The target is an RNase H type-1 domain-containing protein from Rotaria, possibly a single domain of it. Its site consists of a helical stretch rich in aromatic residues, with neighbouring strands and loops.

Target sequence: MTPKSYTICITHVNIYAIPSVEIDKPINQVFPSIEERKLICYCDGSYSHSMQIGHSGFRTSNGMCRVHFFSPRDPKNGSTDTEVLAAYLAIQYALEKHYNTLIIYTDNSKVEQLLKRPREKDTINYSNFFQILNQYQNQKGNNSIQVVRVRGHTSKSEQKKCRIKYEFAKIDQIVRKRTRQYIKRWCISFKQTYYYYYYWSRPVHNSYCTYRVFGYYIEGIRLRNGVTL

Starting design, an 87-residue minibinder: MTLEEFLKSIKEIREIEDSKERKKAIDSLKKELTNGQKELIKKSKAIRKSKKVSEEEKEEIKEEFKSYLIMFKILMIFDGQYWDKEE

Structure prediction before any mutation:
């Protein structure tokens, strides 16, 4: 009765399945000029290494906010991959709504690197990100997307003085709150089960062995969102 | 609860189209797992007290806790696909 591998397919949907809150005033029914079809997205993520889950999201300058649950394929890169998913969602939204220009604000250096100076291995490791990025740029032009690096930890005084810092703080608060709320729902069950699993696994098992069990099993499950970053 | 029974429940819940009904079913399954975990913890404490724990018995209880780790992780990820749809 030794389970060597559990391969369980529990999802057949892509990551677009969950619009969070669509605070959408009616779009002006006058057709905007090409220059007016610009989208500004403030992208951020929040990731729990201990629970190996988080949330990725973006907020637009016109008040749209979309947040998506995240569970990594490889937990070691979870924090970075949460941020990359946030940028992915912004590009996906811009493509879906036919924006001609997209500006992404992020505090994450990997997102900045992927958008400005991707390395050859990045196109392999983040193939789904580049697939949607290329789709957007093929339709809207190579100069249609910009990334701007921002500082993630700003004071309320700074936020009052700067729209960019204000909006980034808002999405940061939203993804952190969603992640804390979700963890609160699950943390006691995991903490107790982990404790007793470790108790009966000593001395043969340690944190390395526990990590392998979770990582291996999660990789054996096709995630509902289907995103491979 | 066995992993096979759990996976059958997951497949049934996935077919529920109504979001409120689906969330209620997820919460019910979580409660069922929690109750089973509580009984496993009681069993674990009783075995520890007996001081007569065979290596086979140790392996069985270890595998039961591993099974609950797997079931809770699957349910957490499954529930997460719907977490932001509550609104």
């Amino acid at each position: 009765m030794t389970p060597k591998s559990y391969t369980i397919c529990i999802t057949h949907v892509n990551i677009y399945a969950i619009p969070s809150v669509e605070i959408d005033k009616p779009i002006n029914q006058v057709f905007p000029s090409i220059e007016e079809r610009k989208l500004i997205c403030y992208c951020d993520g929040s990731y729990s290494h201990s629970m190996q889950i988080g949330h990725s999201g973006f907020r637009t300058s016109n008040g749209m906010c979309r947040v998506h649950f995240f569970s990594p394929r490889d937990p070691k890169n979870g924090s970075t991959d949460t941020e990359v998913l946030a940028a992915y969602l912004a590009i996906q939204y811009a493509l879906e709504k036919h924006y001609n220009t997209l500006i992404i604000y992020t505090d994450n250096s990997k997102v900045e690197q992927l958008l400005k100076r991707p390395r050859e291995k990045d196109t392999i490791n983040y193939s789904n990100f580049f697939q949607i990025l290329n789709q957007y740029q093929n339709q809207k032009g190579n100069n249609s997307i910009q990334v701007v690096r921002v500082r993630g930890h700003t004071s309320k005084s700074e936020q009052k003085k700067c729209r960019i810092k204000y909006e980034f703080a808002k999405i940061d608060q939203i993804v952190r709150k969603r992640t804390r709320q979700y963890i609160k729902r699950w943390c006691i069950s995991f903490k107790q089960t982990y404790y007793y699993y470790y108790y009966w696994s000593r001395p043969v098992h340690n944190s390395y062995c526990t990590y392998r069990v979770f990582g291996y099993y999660i990789e054996g499950i096709r995630l509902r969102n289907g995103v491979t970053l | 609860m066995t992993l096979e029974e759990f996976l059958k429940s997951i497949k049934e819940i996935r077919e529920i189209e109504d979001s409120k009904e689906r969330k209620k079913a997820i919460d019910s399954l979580k409660k069922e797992l929690t109750n089973g975990q509580k009984e496993l913890i009681k069993k674990s404490k009783a075995i520890r007290k007996s001081k007569k724990v065979s290596e086979e018995e140790k392996e069985e209880i270890k595998e039961e806790f591993k099974s609950y780790l797997i079931m809770f992780k699957i349910l957490m990820i499954f529930d997460g696909q719907y977490w932001d749809k509550e609104e």

All structures and outcomes here are computed, not measured. Each mutant is compared with the parent sequence, the best design so far. Replaced residues belong to the binder, and the partners they touch belong to the target.

The first mutant is L3→F + T34→I. L3, in helix 1, rests on the target's Y6, while T34, in helix 2, grazes S189. I'd call the pair neutral for predicted binding. F3 keeps Y6 and adds T2, and I34 still only brushes S189, so the extra nonpolar bulk seems to find little to bury.

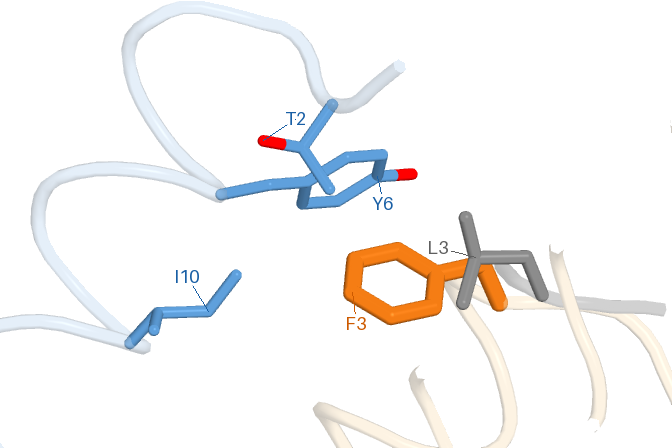
L3→F near target T2, Y6 and I10, with the old side chain gray, the new one orange and target residues blue. Each close-up shows one of several predicted models, with close polar atoms joined by dashes; some don't hold up in repeat predictions, and the text doesn't count them.

In I61→F + I70→V, both replacements lie in helix 3, where I61 touches the target's W200 and I70 has no steady partner. Were the binder to take on both, the expected result would be essentially no change in binding. The binder settles differently, but F61 still meets W200 and V70 remains unengaged. An aromatic ring apparently offers no advantage at 61.

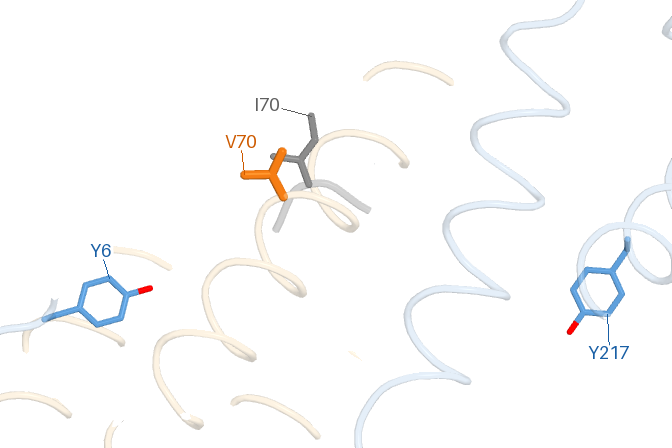
I70→V with target Y6 and Y217.

Next comes R48→M + K58→R. R48, in helix 2, lies against the target's Y199, and K58, in helix 3, against W200. Predicted binding is improved. The binder repositions, and M48 spreads across Y196, Y199 and W200, while R58 adds a hydrogen bond to the W200 backbone. Binder Q81 also bonds to the backbone of target R224, though binder S44 no longer nestles against W200. Flexible, nonpolar methionine plausibly suits this aromatic cluster, but either replacement could be responsible. Both enter the parent sequence.

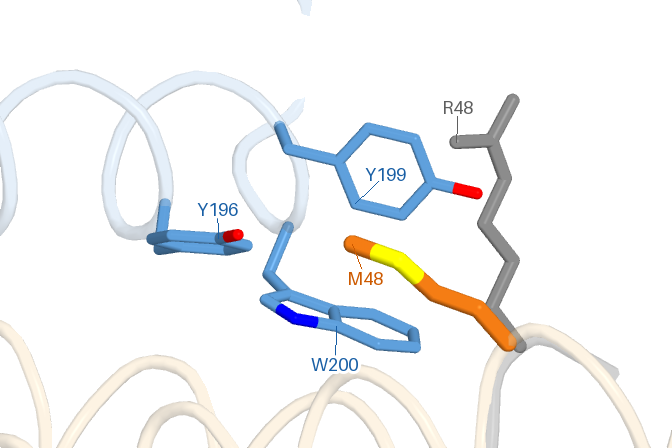
R48→M with target Y196, Y199 and W200.

In L7→A + E63→I + Q81→N, L7 touches the target's I221, E63 has no steady partner, and Q81 contacts R224 and N225. There is reason to expect binding that is neither stronger nor weaker. A7 and I63 make no lasting contact, N81 only skims H12 and F69, and binder R58 loses its hydrogen bond. The lost contacts appear dispensable.

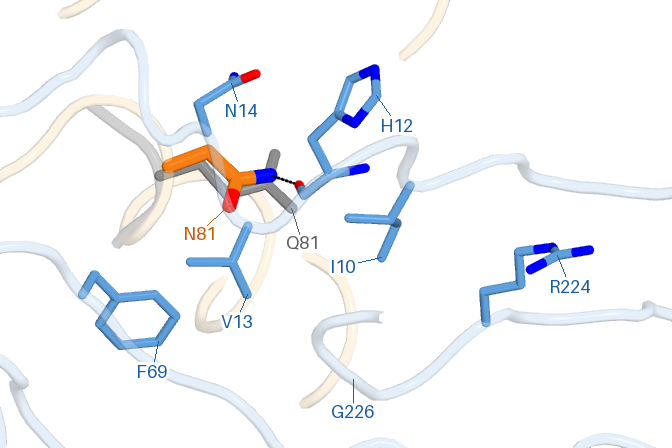
Q81→N with target residues including H12, F69 and R224.

The mutant D79→E + K85→L alters two charged residues. D79, in helix 3, touches the target's W186, hydrogen-bonds to Y182 and forms a salt bridge with R185. K85, in the binder's strand, sits near the like-charged R224. The modelled complex is likely tighter than with the parent sequence. In a shifted arrangement, E79 keeps the aspartate's interactions and adds a hydrogen bond to W186, while L85 has no steady partner. Binder I74 gains target I10, and binder Q81 leaves R224. Glutamate's longer reach, relief of charge repulsion, or both may explain the gain. Both replacements are carried forward.

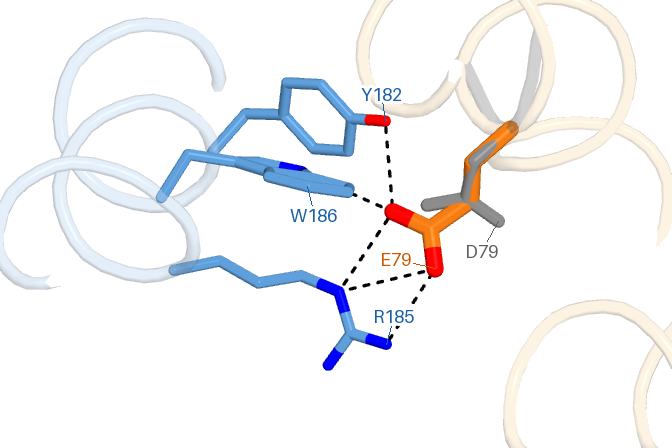
D79→E with target Y182, R185 and W186, the old binder overlaid on the new pose.

Consider I41→V + L69→W + W83→Q. I41 rests on the target's Y196, L69 in helix 3 lies along T193, Y194 and Y197, and the loop residue W83 covers Y182 and R185. Per the model, this combination probably lowers affinity. V41 keeps Y196, but W69 trades both tyrosines for F190, and Q83 retains only Y182. The binder moves, and its D84 loses target H68 and F69. Crowding at 69 and the loss of a broad ring at 83 are both plausible causes.

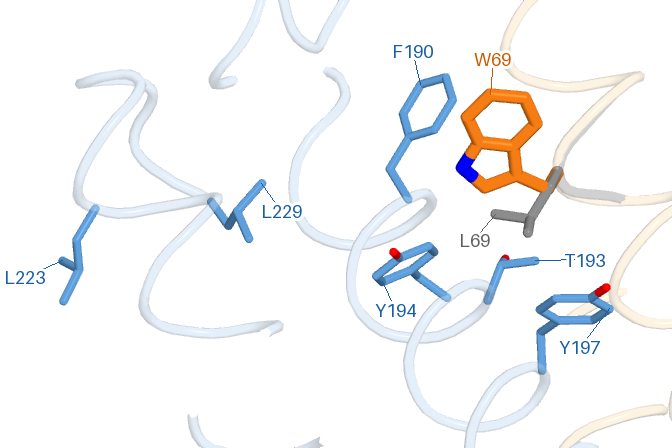
L69→W with target residues including F190, T193, Y194 and Y197.

In F72→D + E79→W, F72 of helix 3 sits against the target's W186, S189 and F190, and E79 supplies polar bonds to Y182, W186 and R185. I'd call this mutant a loser for predicted binding, by a wide margin. The binder is displaced, and D72 touches only F190. W79 lies against the glutamate's partners without its hydrogen bonds or salt bridge. A carboxylate among aromatic rings and a missing charge beside arginine are both likely costly, though their shares cannot be separated.

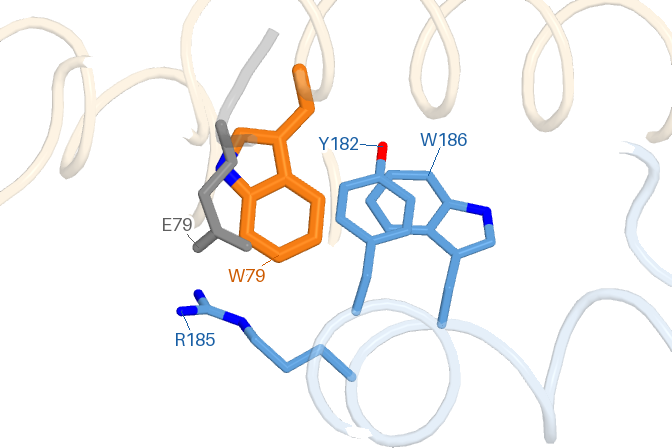
E79→W with target Y182, R185 and W186.

The next mutant is T34→K + Q37→L + I61→L. T34 now has no steady partner, Q37 in helix 2 hydrogen-bonds to the target's T193 and S189 backbone, and I61 touches W200. With these replacements, the expected result is an improvement in binding. K34 grazes S189, L37 leans on T193 without hydrogen bonds, and L61 stays with W200. Binder Q81 takes over target I10 from binder I74. Nonpolar contact at 37 may be worth more than polar bonds that compete with water, but no mutant isolates it. All three join the parent sequence.

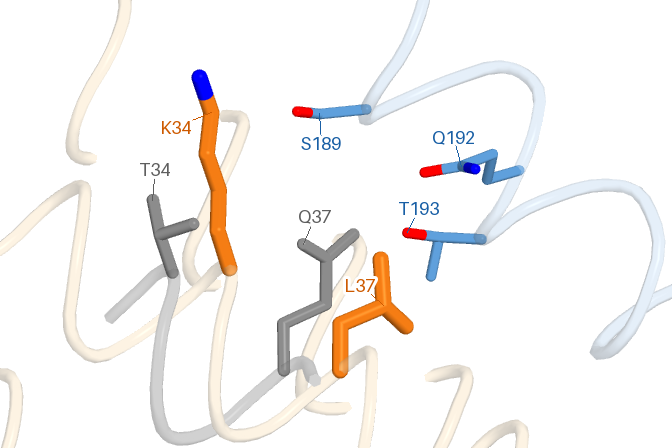
Q37→L and T34→K with target S189, Q192 and T193.

K30→E + K62→A replaces two lysines. K30, in helix 2, touches the target's W186 and hydrogen-bonds to the R185 backbone despite their like charges. K62, in helix 3, lies across Y197, W200 and S201. Predicted binding is impaired. E30 gains a salt bridge to R185 but lacks the backbone bond, A62 no longer reaches Y197, and binder contacts with target Y6 and I8 lapse. The new charge pair seemingly cannot repay what the long lysines provided.

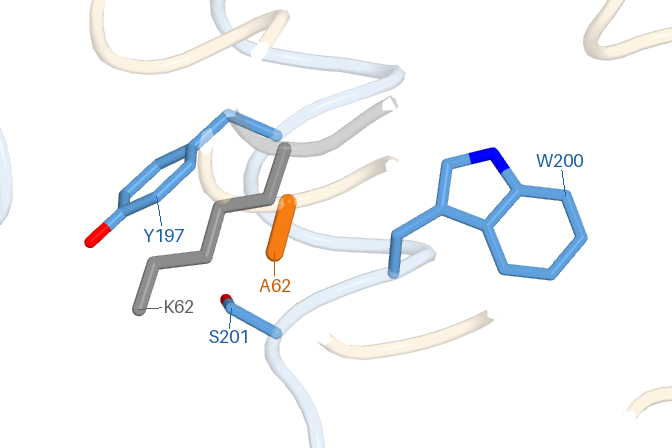
K62→A with target Y197, W200 and S201.

In K8→A + K73→R + Q81→N, K8 has no steady partner. K73, in helix 3, hydrogen-bonds to the backbone of target M51 and touches F190 and F214, while Q81 meets I10 and H12. Binding is expected to be neither stronger nor weaker. A8 stays unengaged, R73 keeps the M51 bond and exchanges F214 for Q52 and I218, and N81 moves to V13. Binder D84 gains a salt bridge with target R178, while helix 1 leaves target Y6. Gains and losses may cancel.

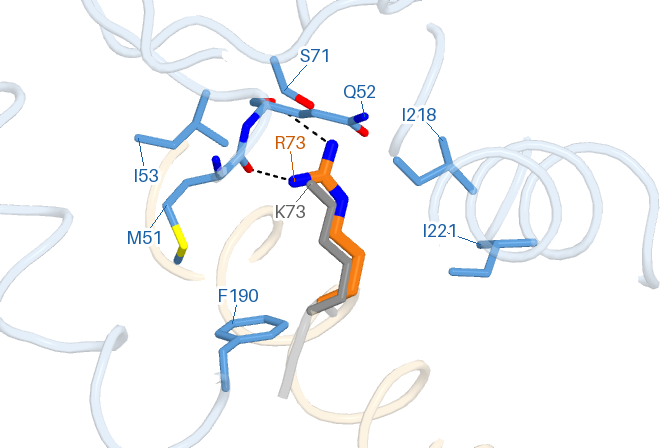
K73→R with target residues including M51, Q52, F190 and I218.

The mutant R14→K + K73→R pairs the same replacement at 73 with one in helix 1, where R14 hydrogen-bonds to the backbone of target C9. The predicted complex is likely no tighter or looser than with the parent sequence. K14 loses its bond, and contacts with target Y6 and I8 fade, while R73 bonds to the backbones of M51 and Q52. Helix 1 may contribute little, or R73 may compensate.

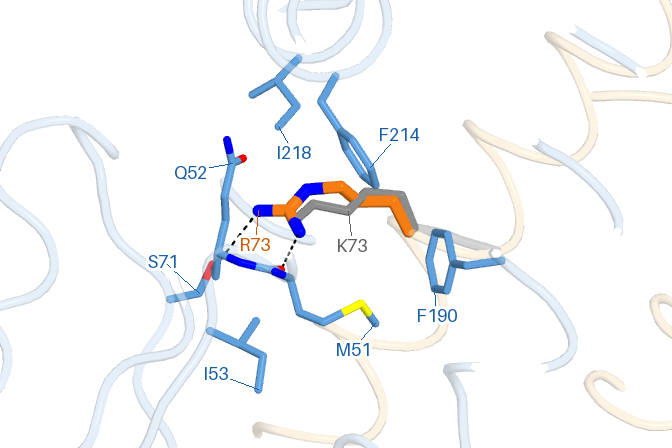
K73→R with target residues including M51, Q52, F190 and F214.

K73→R + Q81→N again replaces the lysine bonded to target M51 and the glutamine beside I10 and H12. Per the model, it probably does not alter affinity. The binder adjusts its position, R73 adds hydrogen bonds to Q52, and N81 touches V13, but binder W83 loses target H55 and its backbone bond to R178. Across these mutants, lysine and arginine look interchangeable at 73, perhaps because both reach the M51 backbone and F190.

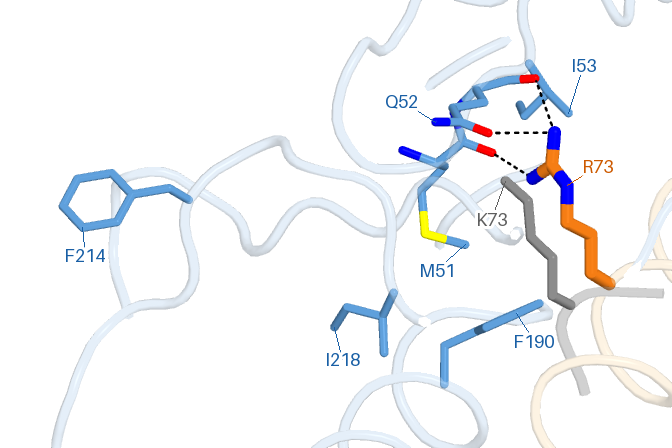
K73→R with target residues including M51, Q52, I53 and F190.

In L7→Y + L75→A, L7 now rests on the target's Y6 and L75, in helix 3, on W186. I'd call the pair a loser for predicted binding. Y7 only brushes C9 and I10, while A75 still touches W186. The binder shifts, and its K30 loses the bond to target R185. Since an earlier mutant tolerated alanine at 7, the likelier causes are tyrosine's bulk there or thinner cover of W186.

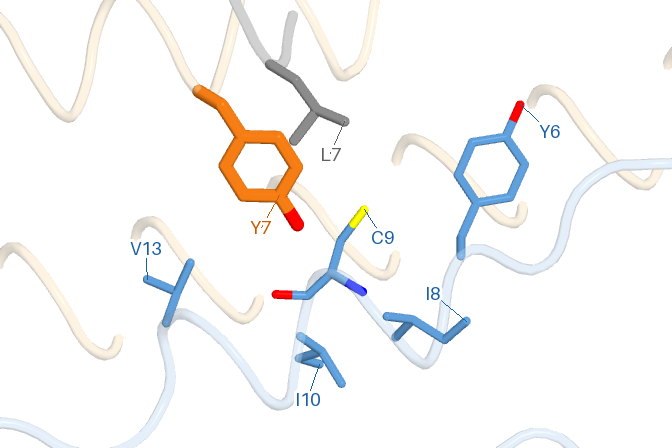
L7→Y with target residues including Y6, C9 and I10.

I47→V + I74→V shortens two isoleucines, I47 against the target's W200 and I74 against I8. The expected result is no real change in binding. V47 still reaches W200, V74 loses I8, and binder Q81 lets go of target I10, suggesting that these strand contacts are secondary.

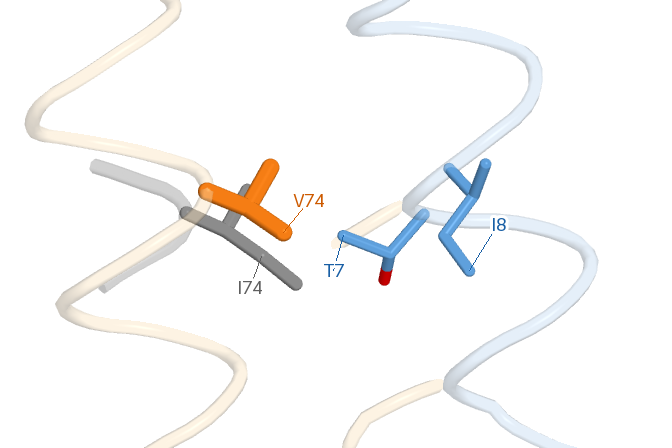
I74→V with target T7 and I8.

In S44→R + L75→F, S44 of helix 2 hydrogen-bonds to the target's W200, and L75 touches W186. Predicted binding is severely impaired. R44 lies on Y196 and W200 without the hydrogen bond, and binder I47 loses W200. F75 keeps W186, but binder K30 again loses its bond to target R185. Arginine may crowd a space suited to serine, and leucine may fit 75 better than either a smaller or a larger residue.

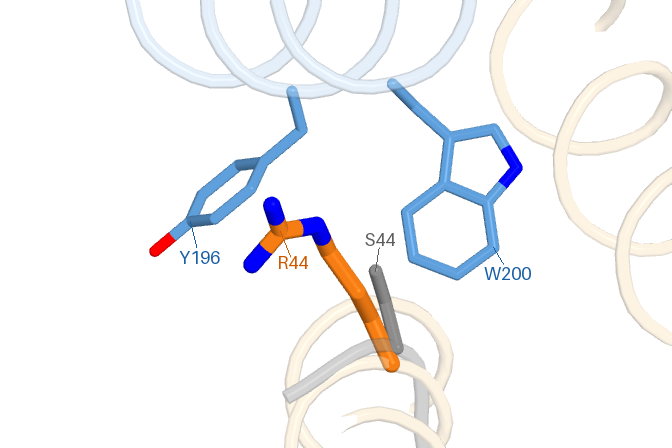
S44→R with target Y196 and W200.

The mutant L69→Y + F72→H replaces the leucine along target T193, Y194 and Y197 and the phenylalanine against W186, S189 and F190. There is reason to expect weaker binding. Y69 gains F190, I221 and a hydrogen bond to Y194 but, like tryptophan before it, loses Y197. H72 keeps the same partners with a more polar ring. Poor fit at 69, reduced hydrophobicity at 72, or both could be responsible.

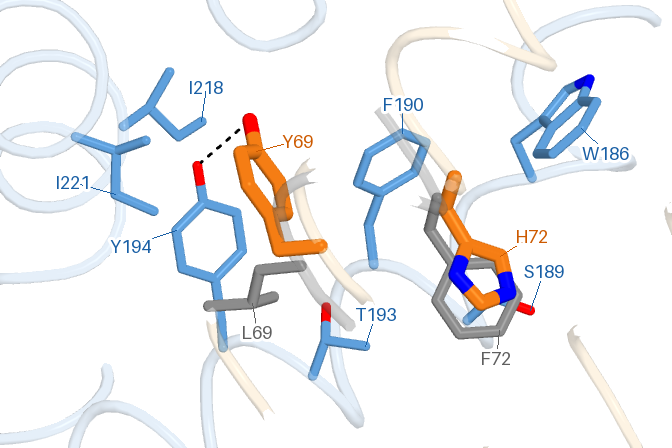
L69→Y and F72→H with target residues including W186, F190, T193 and Y194.

The best design overall carries T34→K + Q37→L + R48→M + K58→R + I61→L + D79→E + K85→L. It is predicted to bind far better than the starting design, and its interface is modelled with confidence.

Final sequence: MTLEEFLKSIKEIREIEDSKERKKAIDSLKKELKNGLKELIKKSKAIMKSKKVSEEEREELKEEFKSYLIMFKILMIFEGQYWDLEE

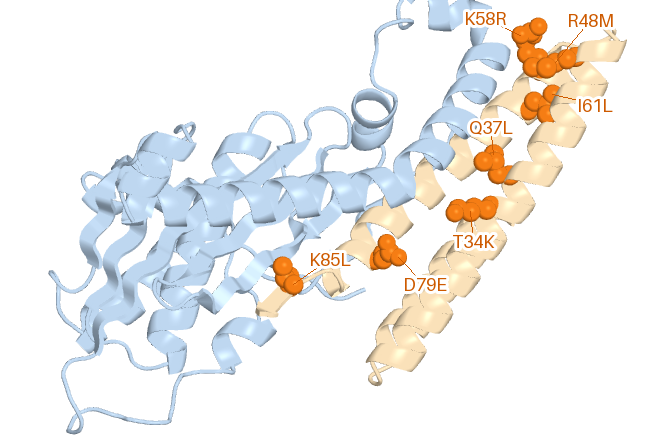
The whole final complex, with the target pale blue, the binder pale orange and side chains that differ from the start as orange spheres.

The predictions favor a binder that covers the target's aromatic helical face, from Y182 to W200, with closely fitting nonpolar side chains. Binder M48, L61 and F65 surround the W200 end, L37 and L69 flank T193, and F72, L75 and M76 cover W186. Polar partners are favored at particular points: a small serine at binder position 44 for W200, glutamate at 79 for Y182, R185 and W186, and a long basic residue at 73 for the M51 backbone. The lysines at 30 and 62 and the tryptophan at 83 are best retained, whereas contacts from helix 1 and from binder positions 74 and 81 look more forgiving.

Because the replacements came in groups, these preferences remain inferences. They argue against large aromatics at binder position 69, polar or charged residues at 72, a change of size at 75, a bulky residue at 44 and removal of the acid at 79. An added salt bridge or hydrogen bond is not by itself enough to improve predicted binding to this target.